Scientist: The surface this binder covers is a helix rich in aromatic and aliphatic side chains, plus a neighboring strand and loops that carry acidic groups. It belongs to a nucleotidyltransferase domain-containing protein from Chloroflexota.

The target is: MLQQQTRREKHMKWLRHSLTRTSPILEDRLSRAKKTAHQVARLLKENYDVNRVRLFGSLLHPDQFHADSDVDLAVEGLTMANYWDALADVLFFDSEFIIDLVDPETCPSAIWDIVEREGVDL

The starting minibinder is: SAKEIYEFFMDVAERVYKKHGIPEEDYEEMKEEARDIYEEYKETGDEKKLMRELKKLYFKYVLKAKARQ

Modelled complex:
């Protein structure tokens, strides 16, 4: 347990260092993408009373983050009646980023496994 | 139900069309594709596939709308 937590802490430090070394422009874009993710999570929680919103995908992996990278969000607790309205609000959210929204009912299991393994609560 | 999923989709898609000034030809194409997806559902009964395919279509349609802005 302590040894695993120390490795995770070391990994997170390496990740932050790698982001700083790769590109100032890309680092700034990554920061803006994460801010956008938090804003969209708040929209979903406030307007649609969702249970949980997590960030996953390339924003968590700086070696995978590119100028064209989507903001990948996972949501739990959307009702079917609200689903398309919520998706429209998210997709039309005023930002430079394309936001991809997944949910446990329709998401391929391989993708949802990634969300469960690596997703970060917002 | 699957019918409710489809009806909600079509209602919101129409509101997106009107709000964002999407070309009529793109909107008509989207409606045809959505109808085809729903007809396939009626043959298979696969509600999860219906939702996945409508989501892909919706994403494609909305991205076209954003690109025109």
């Amino acid at each position: 347990m302590l040894q695993q937590q120390t490795r995770r802490e070391k990994h997170m430090k390496w990740l932050r260092h790698s982001l700083t070394r790769t590109s100032p422009i890309l680092e700034d874009r990554l920061s803006r993408a994460k801010k956008t993710a938090h804003q969209v999570a708040r929209l979903l929680k406030e307007n649609y009373d969702v249970n949980r919103v997590r960030l996953f995908g390339s924003l968590l992996h700086p070696d995978q983050f590119h100028a064209d990278s989507d903001v990948d969000l996972a949501v739990e607790g959307l009702t079917m009646a609200n689903y398309w309205d919520a998706l429209a609000d998210v997709l039309f959210f005023d930002s430079e980023f394309i936001i991809d929204l997944v949910d446990p009912e329709t998401c391929p299991s391989a993708i949802w496994d990634i969300v469960e393994r690596e997703g970060v609560d917002l | 139900s699957a019918k409710e999923i489809y009806e909600f989709f079509m209602d919101v898609a129409e509101r997106v069309y009107k709000k964002h000034g999407i070309p009529e030809e793109d909107y008509e194409e989207m409606k045809e594709e959505a109808r085809d997806i729903y007809e396939e559902y009626k043959e298979t009964g696969d509600e999860k596939k219906l939702m996945r395919e409508l989501k892909k279509l919706y994403f494609k349609y909305v991205l076209k709308a954003k690109a025109r802005q």

How do they meet?

Colleague: The binder's first and third helices lie against that surface. The binder has 69 residues, and every target residue we discuss is numbered 70 or higher. All structures and effects here come from computed predictions of the interface, not from measurements.

Scientist: In the first helix, I5 touches the target's M80 and makes a backbone hydrogen bond to W84. In the third, L54 also rests against W84. Does I5V/L54V leave affinity intact?

Colleague: No, predicted affinity drops sharply, and the mutant has no reliable placement on the target. Both swaps shorten hydrophobic side chains, which may loosen the packing around W84.

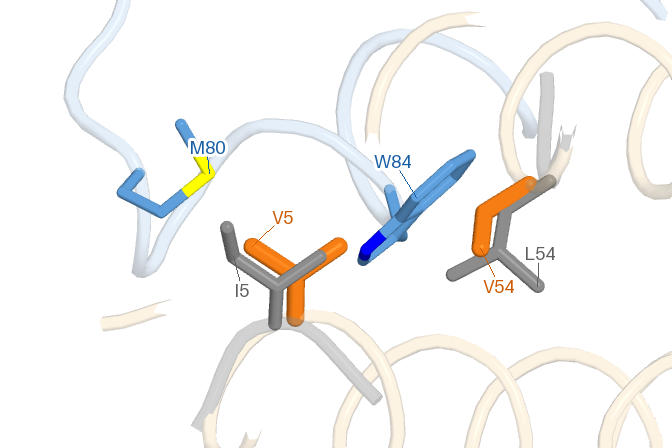
I5V/L54V overlaid on the earlier pose near M80 and W84, with old side chains gray, new ones orange and target residues blue. In every panel, a dashed line is a polar contact in that particular model; the text goes by what most predictions agree on, which may be fewer bonds.

Scientist: F9, in the first helix, leans on W84 as L54 does. Suppose someone swaps in F9K/L54I. Is that an upgrade?

Colleague: No, a large predicted downgrade, again without a trustworthy pose. Burying a charged lysine beside tryptophan could be costly, though branched isoleucine may also fit poorly.

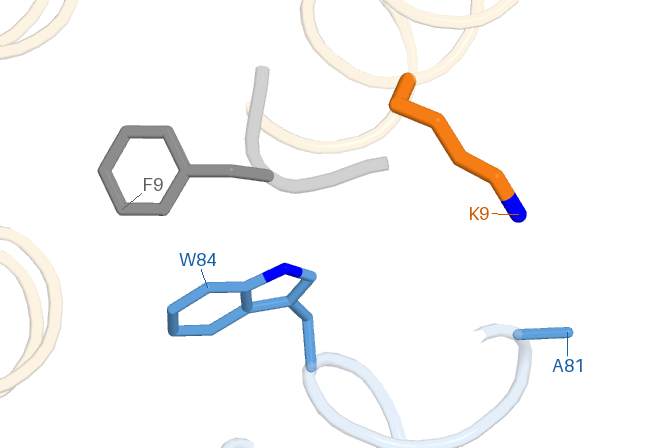
F9K overlaid on the earlier pose beside target A81 and W84.

Scientist: V16 in the first helix touches F92, and R52 in the third touches the target's loop at T106. Is V16F/R52Y tolerated without loss of affinity?

Colleague: No, some predicted affinity is lost. F16 still meets F92, Y52 adds P108 and binder K48 reaches E105, but I5 leaves M80. The bulky rings may shift how the binder sits.

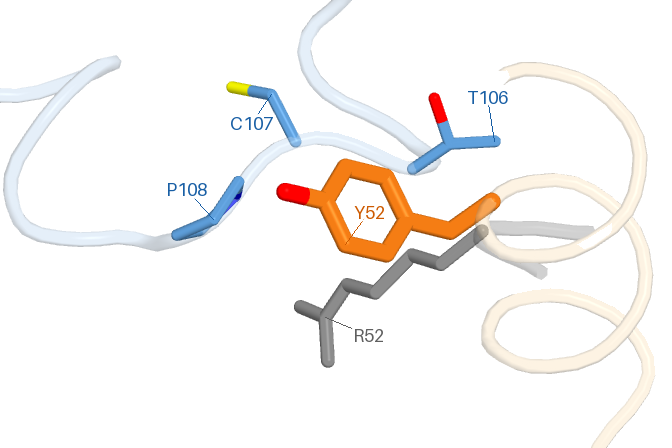
R52Y beside target T106, C107 and P108.

Scientist: V12, in the first helix, sits against W84 and D85. Is V12A expected to enhance or reduce affinity?

Colleague: It is expected to enhance it greatly, making this the best design so far. A12 touches only W84, while binder K19 gains a salt bridge to D89 and K55 gains contact with L87. Alanine is small and favors helices, so it probably lets the surfaces settle closer.

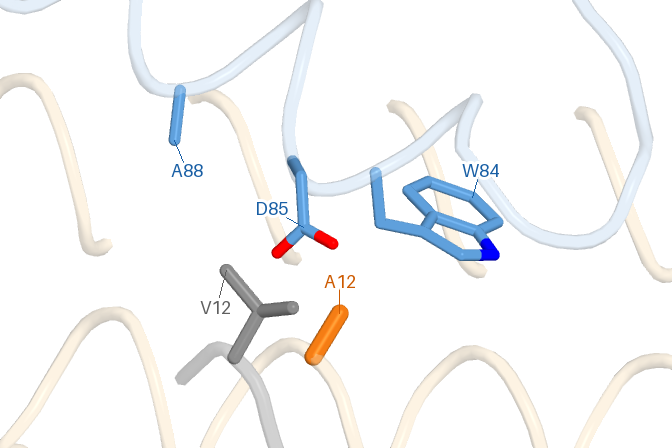
V12A with target W84, D85 and A88.

Scientist: Back to V16, against F92. If the best design so far acquires V16I, which way does binding move?

Colleague: Probably nowhere; the prediction stays flat, so valine remains. I16 only grazes A88, and its extra carbon seems to add no useful packing.

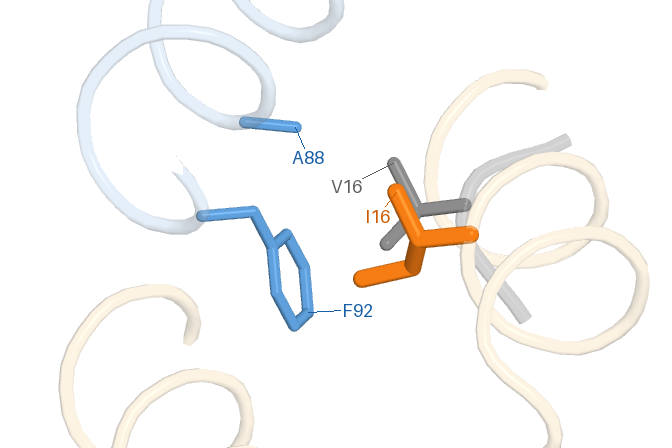
V16I near target A88 and F92.

Scientist: K55, in the third helix, lies against W84 and L87, hydrogen-bonds to T106 and the L101 backbone, and pairs with D103. Does K55E leave affinity intact?

Colleague: No, predicted affinity drops. E55 keeps W84 and hydrogen-bonds to Y83, but the other contacts go. A negative charge is probably unwelcome near D103.

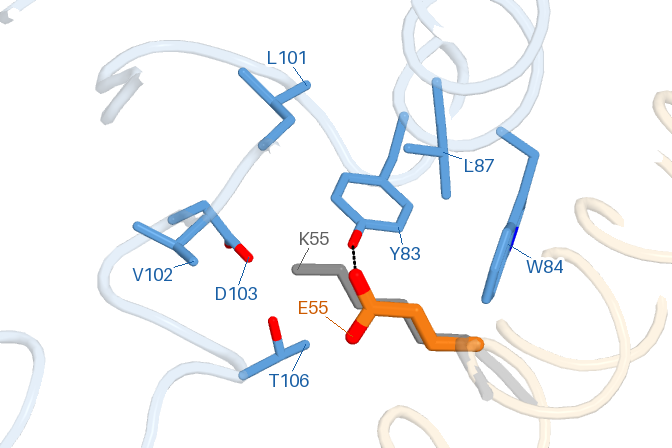
K55E among target Y83, W84, L101 and D103.

Scientist: In the first helix, R15 forms a salt bridge with D85 and V16 touches F92. Would R15P/V16N be an upgrade?

Colleague: No, a severe predicted downgrade, with no dependable pose. Proline may disrupt the helix as well as removing the charge, and polar asparagine is a poor partner for F92. Either could be responsible.

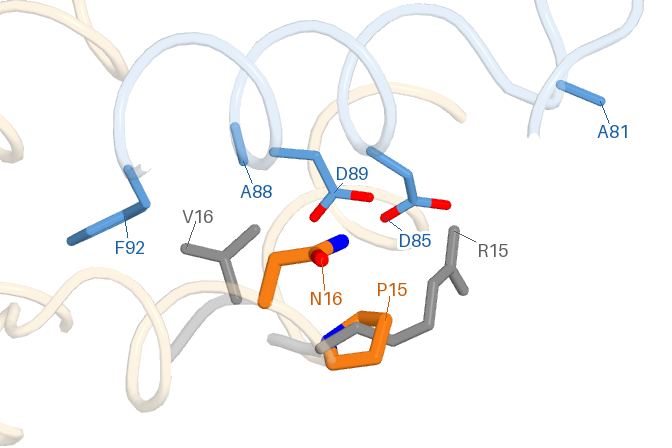
R15P/V16N overlaid on the earlier pose near target D85, D89 and F92.

Scientist: In the third helix, Y58 contacts W84, L87 and A88 and hydrogen-bonds to the W84 backbone. F59 touches L87 and L91. Is Y58F/F59R tolerated?

Colleague: Yes, predicted affinity even improves, and both swaps carry forward. F58 keeps the packing without the hydrogen bond. R59 still touches L91, forms salt bridges with D70 and D100, and bonds to the I99 backbone. Reaching that acidic patch plausibly explains the gain, though neither swap is isolated.

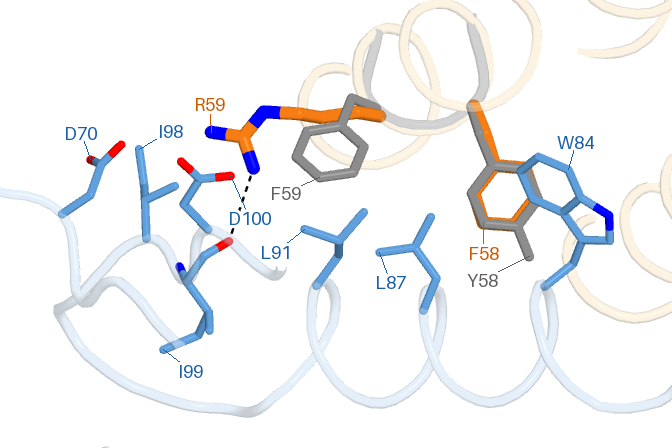
Y58F/F59R with target D70, W84, L91, I99 and D100.

Scientist: F58 now covers W84, L87 and A88, and V62, a turn along, meets L91 and F92. Should F58L/V62L enhance or reduce affinity?

Colleague: It is expected to reduce it. L58 loses A88, while L62 adds L87 and A88. K55 gains packing on Y83 and T106, but K55 and R52 lose their bonds to the target backbone, and A65 leaves F92. Redistributing the bulk may nudge the helix out of place.

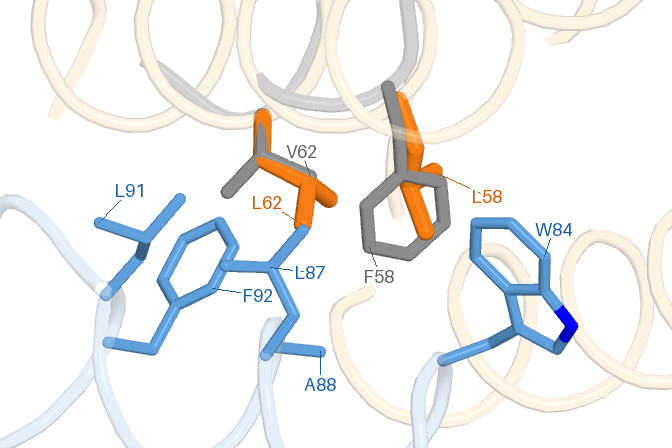
F58L/V62L against target W84, L87, A88, L91 and F92.

Scientist: F8 in the first helix rests on M80 and A81, and A65 in the third on F92. Where does binding go with F8N/A65F?

Colleague: It stays about level in the prediction, so neither is kept. N8 hydrogen-bonds to the M80 backbone and F65 stays on F92. These sites may be permissive, or the effects may cancel.

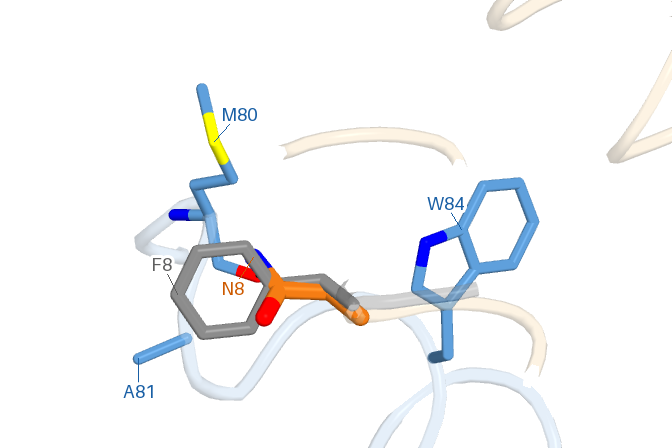
F8N beside target M80, A81 and W84.

Scientist: F9 has its ring against W84. Does F9M leave affinity intact?

Colleague: Yes, predicted affinity is intact, though F9 stays. M9 still meets W84, so a flexible hydrophobic chain seems sufficient. Elsewhere, I5, V62 and L63 gain contacts, while K19 loses its salt bridge and R52 its bond to T106.

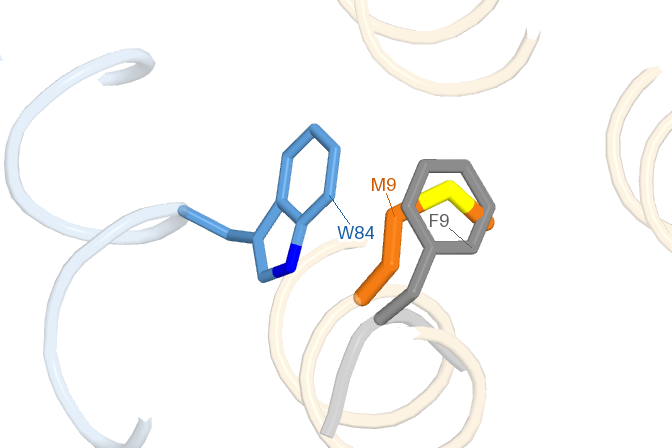
F9M against target W84.

Scientist: In the third helix, M51 touches Y83, W84 and T106, and K55 engages W84, the L101 backbone and D103. Suppose we consider M51L/K55L. An upgrade?

Colleague: No, a predicted wash, and it is not adopted. L51 keeps W84 and T106, and L55 lies against both and Y83. R59 trades its I99 bond for L101 and leaves L91, while binder H20 reaches D89 and Q69 reaches F92. These new contacts may offset the lysine's lost polar bonds.

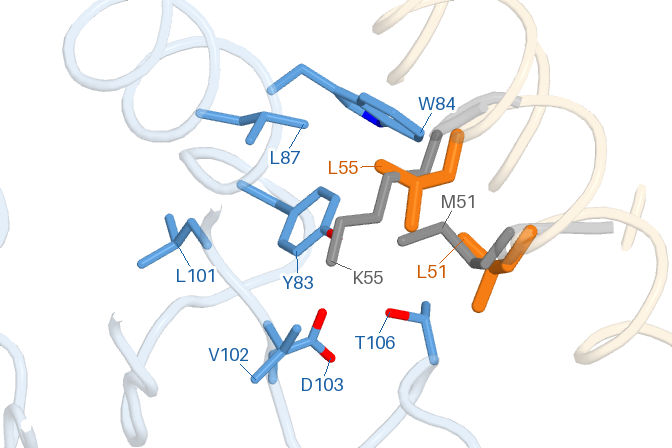
M51L/K55L among target Y83, W84, D103 and T106.

Scientist: A65 offers F92 just a methyl group. Is A65W tolerated without loss of affinity?

Colleague: Yes, with predicted affinity unchanged, so alanine remains. W65 also touches only F92, suggesting that there is room near this helix end but little to gain.

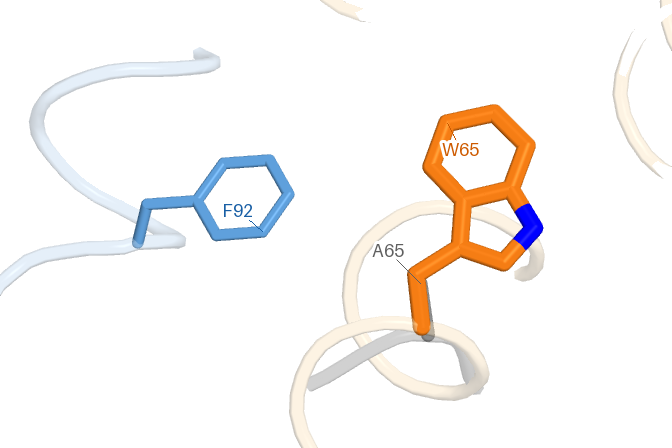
A65W beside target F92.

Scientist: And F58, on W84, L87 and A88? Is F58W expected to be enhancing or reducing?

Colleague: Expected to be neither, and F58 stays. W58 keeps those partners and adds a hydrogen bond to the W84 backbone. Aromatic coverage appears to matter more here than that bond.

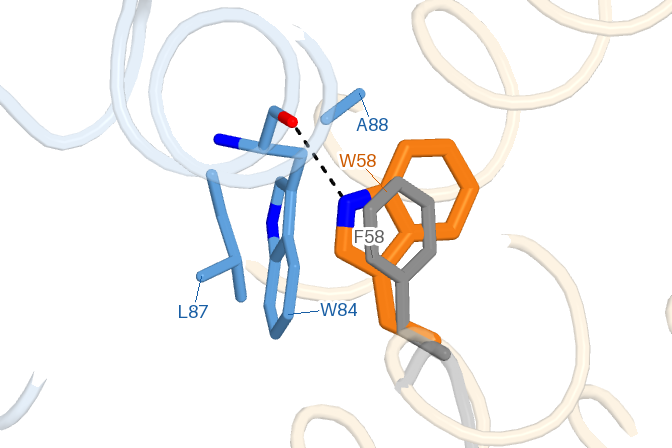
F58W with target W84, L87 and A88.

Scientist: R52 hydrogen-bonds to the T106 backbone, while Y61, in the same helix, has no consistent target contact. With R52Q/Y61W, which way would binding move?

Colleague: Upward, by the prediction, and this becomes the best design so far. Q52 keeps the bond and also nestles against T106, W61 still has no stable partner on the target, and A65 leaves F92. Glutamine may fit the loop better, but an indirect effect of W61 is possible.

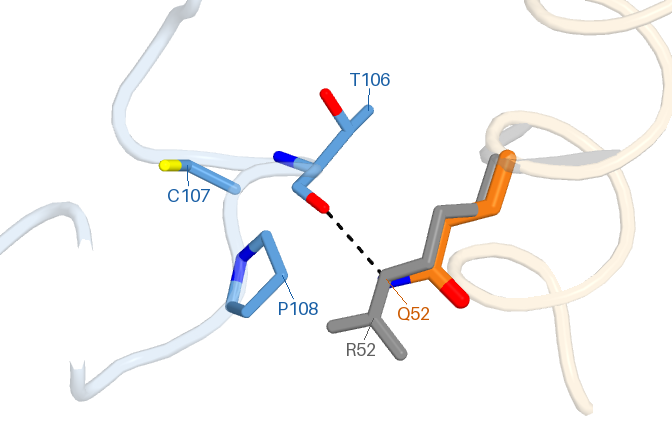
R52Q beside target T106, C107 and P108.

Scientist: L54 touches W84. K66, late in the third helix, lies on F92 and bonds to the backbones of L91 and F93. Does L54I/K66E preserve affinity?

Colleague: No, computed affinity falls. I54 keeps W84 and E66 keeps F92, but the backbone bonds vanish and the glutamate sits near D94. Repulsion is a likely cause, although I54 may contribute.

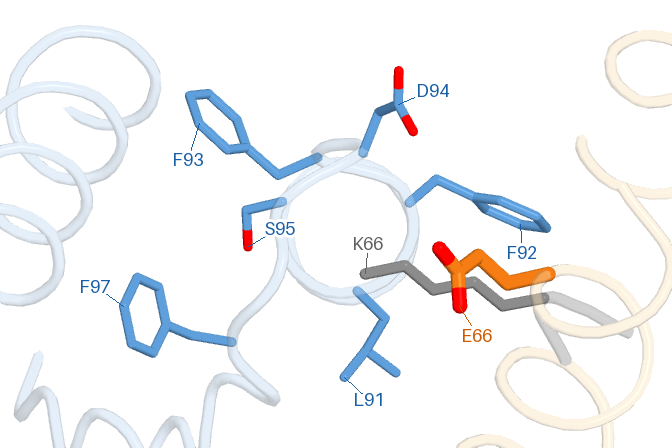
K66E near target L91, F92, F93 and D94.

Scientist: M51 spans Y83, W84 and T106, and L63, further along that helix, brushes L91 and I98. Would M51N/L63V be an upgrade?

Colleague: No, a predicted downgrade. N51 retains only T106, V63 makes no lasting contact, and K66 loses its bond to F93. Uncovering the target's Y83 and W84 may be the cost, but the two effects cannot be separated.

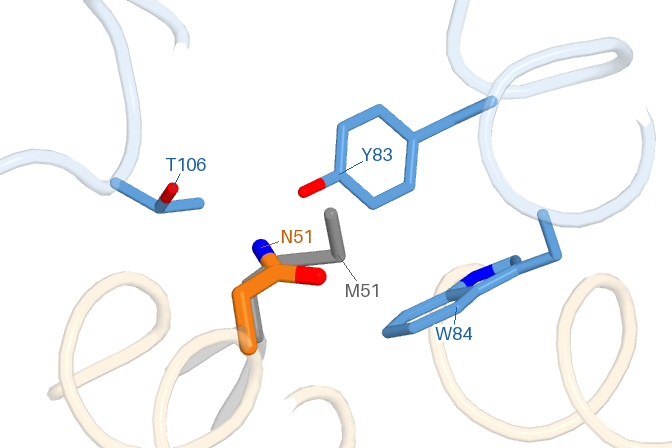
M51N with target Y83, W84 and T106.

Scientist: Take K66 alone, with its F92 contact and bonds to L91 and F93. Is K66I tolerated?

Colleague: Yes, modelled affinity is about the same, and lysine stays. I66 touches F92 without the bonds, and K55 loses L87. Those bonds therefore look dispensable, which points to the negative charge or to I54 in the L54I/K66E mutant.

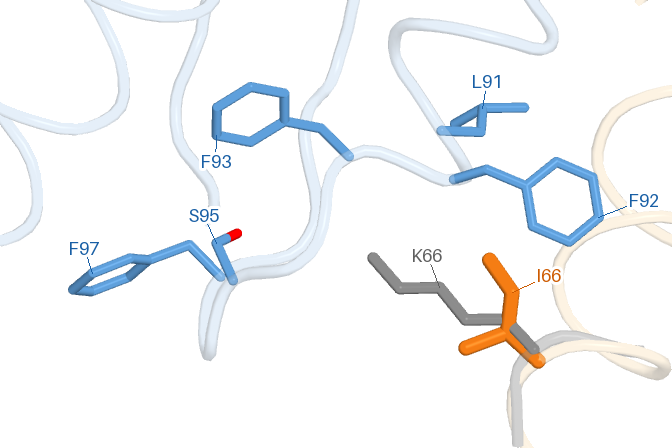
K66I near target L91, F92 and F93.

Scientist: Which design comes out best overall?

Colleague: The one carrying V12A/R52Q/Y58F/F59R/Y61W, which is predicted to bind far better than the start and has a confidently modelled interface.

Its sequence is: SAKEIYEFFMDAAERVYKKHGIPEEDYEEMKEEARDIYEEYKETGDEKKLMQELKKLFRKWVLKAKARQ

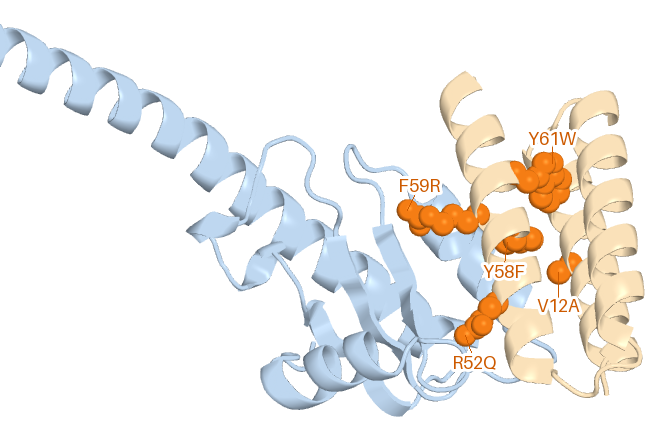
The final complex, with the target pale blue, the binder pale orange and side chains that differ from the start as orange spheres.

Scientist: So what does this target want from a binder?

Colleague: The predictions favor a close hydrophobic fit along the target helix. Around W84, that means a small alanine at binder position 12, which gives the clearest single gain, an aromatic ring at 58, and nonpolar side chains at 9, 51 and 54. Leucine is the safest choice at 54, although it only changes alongside other swaps. Toward L91 and F92, modest hydrophobic residues serve at 16 and 62, and extra bulk at 65 adds nothing evident.

Around that core, they favor positive charges facing the target's acids: R15 with D85, K19 with D89, and R59 with D70 and D100. Glutamine at 52 suits the T106 loop. Positions 55 and 66 can hold lysine or, in the mutants seen, an aliphatic side chain. The predictions argue against acidic residues at those two sites and, on the evidence of paired swaps, against polar residues at 9 or 51 and proline within the first helix.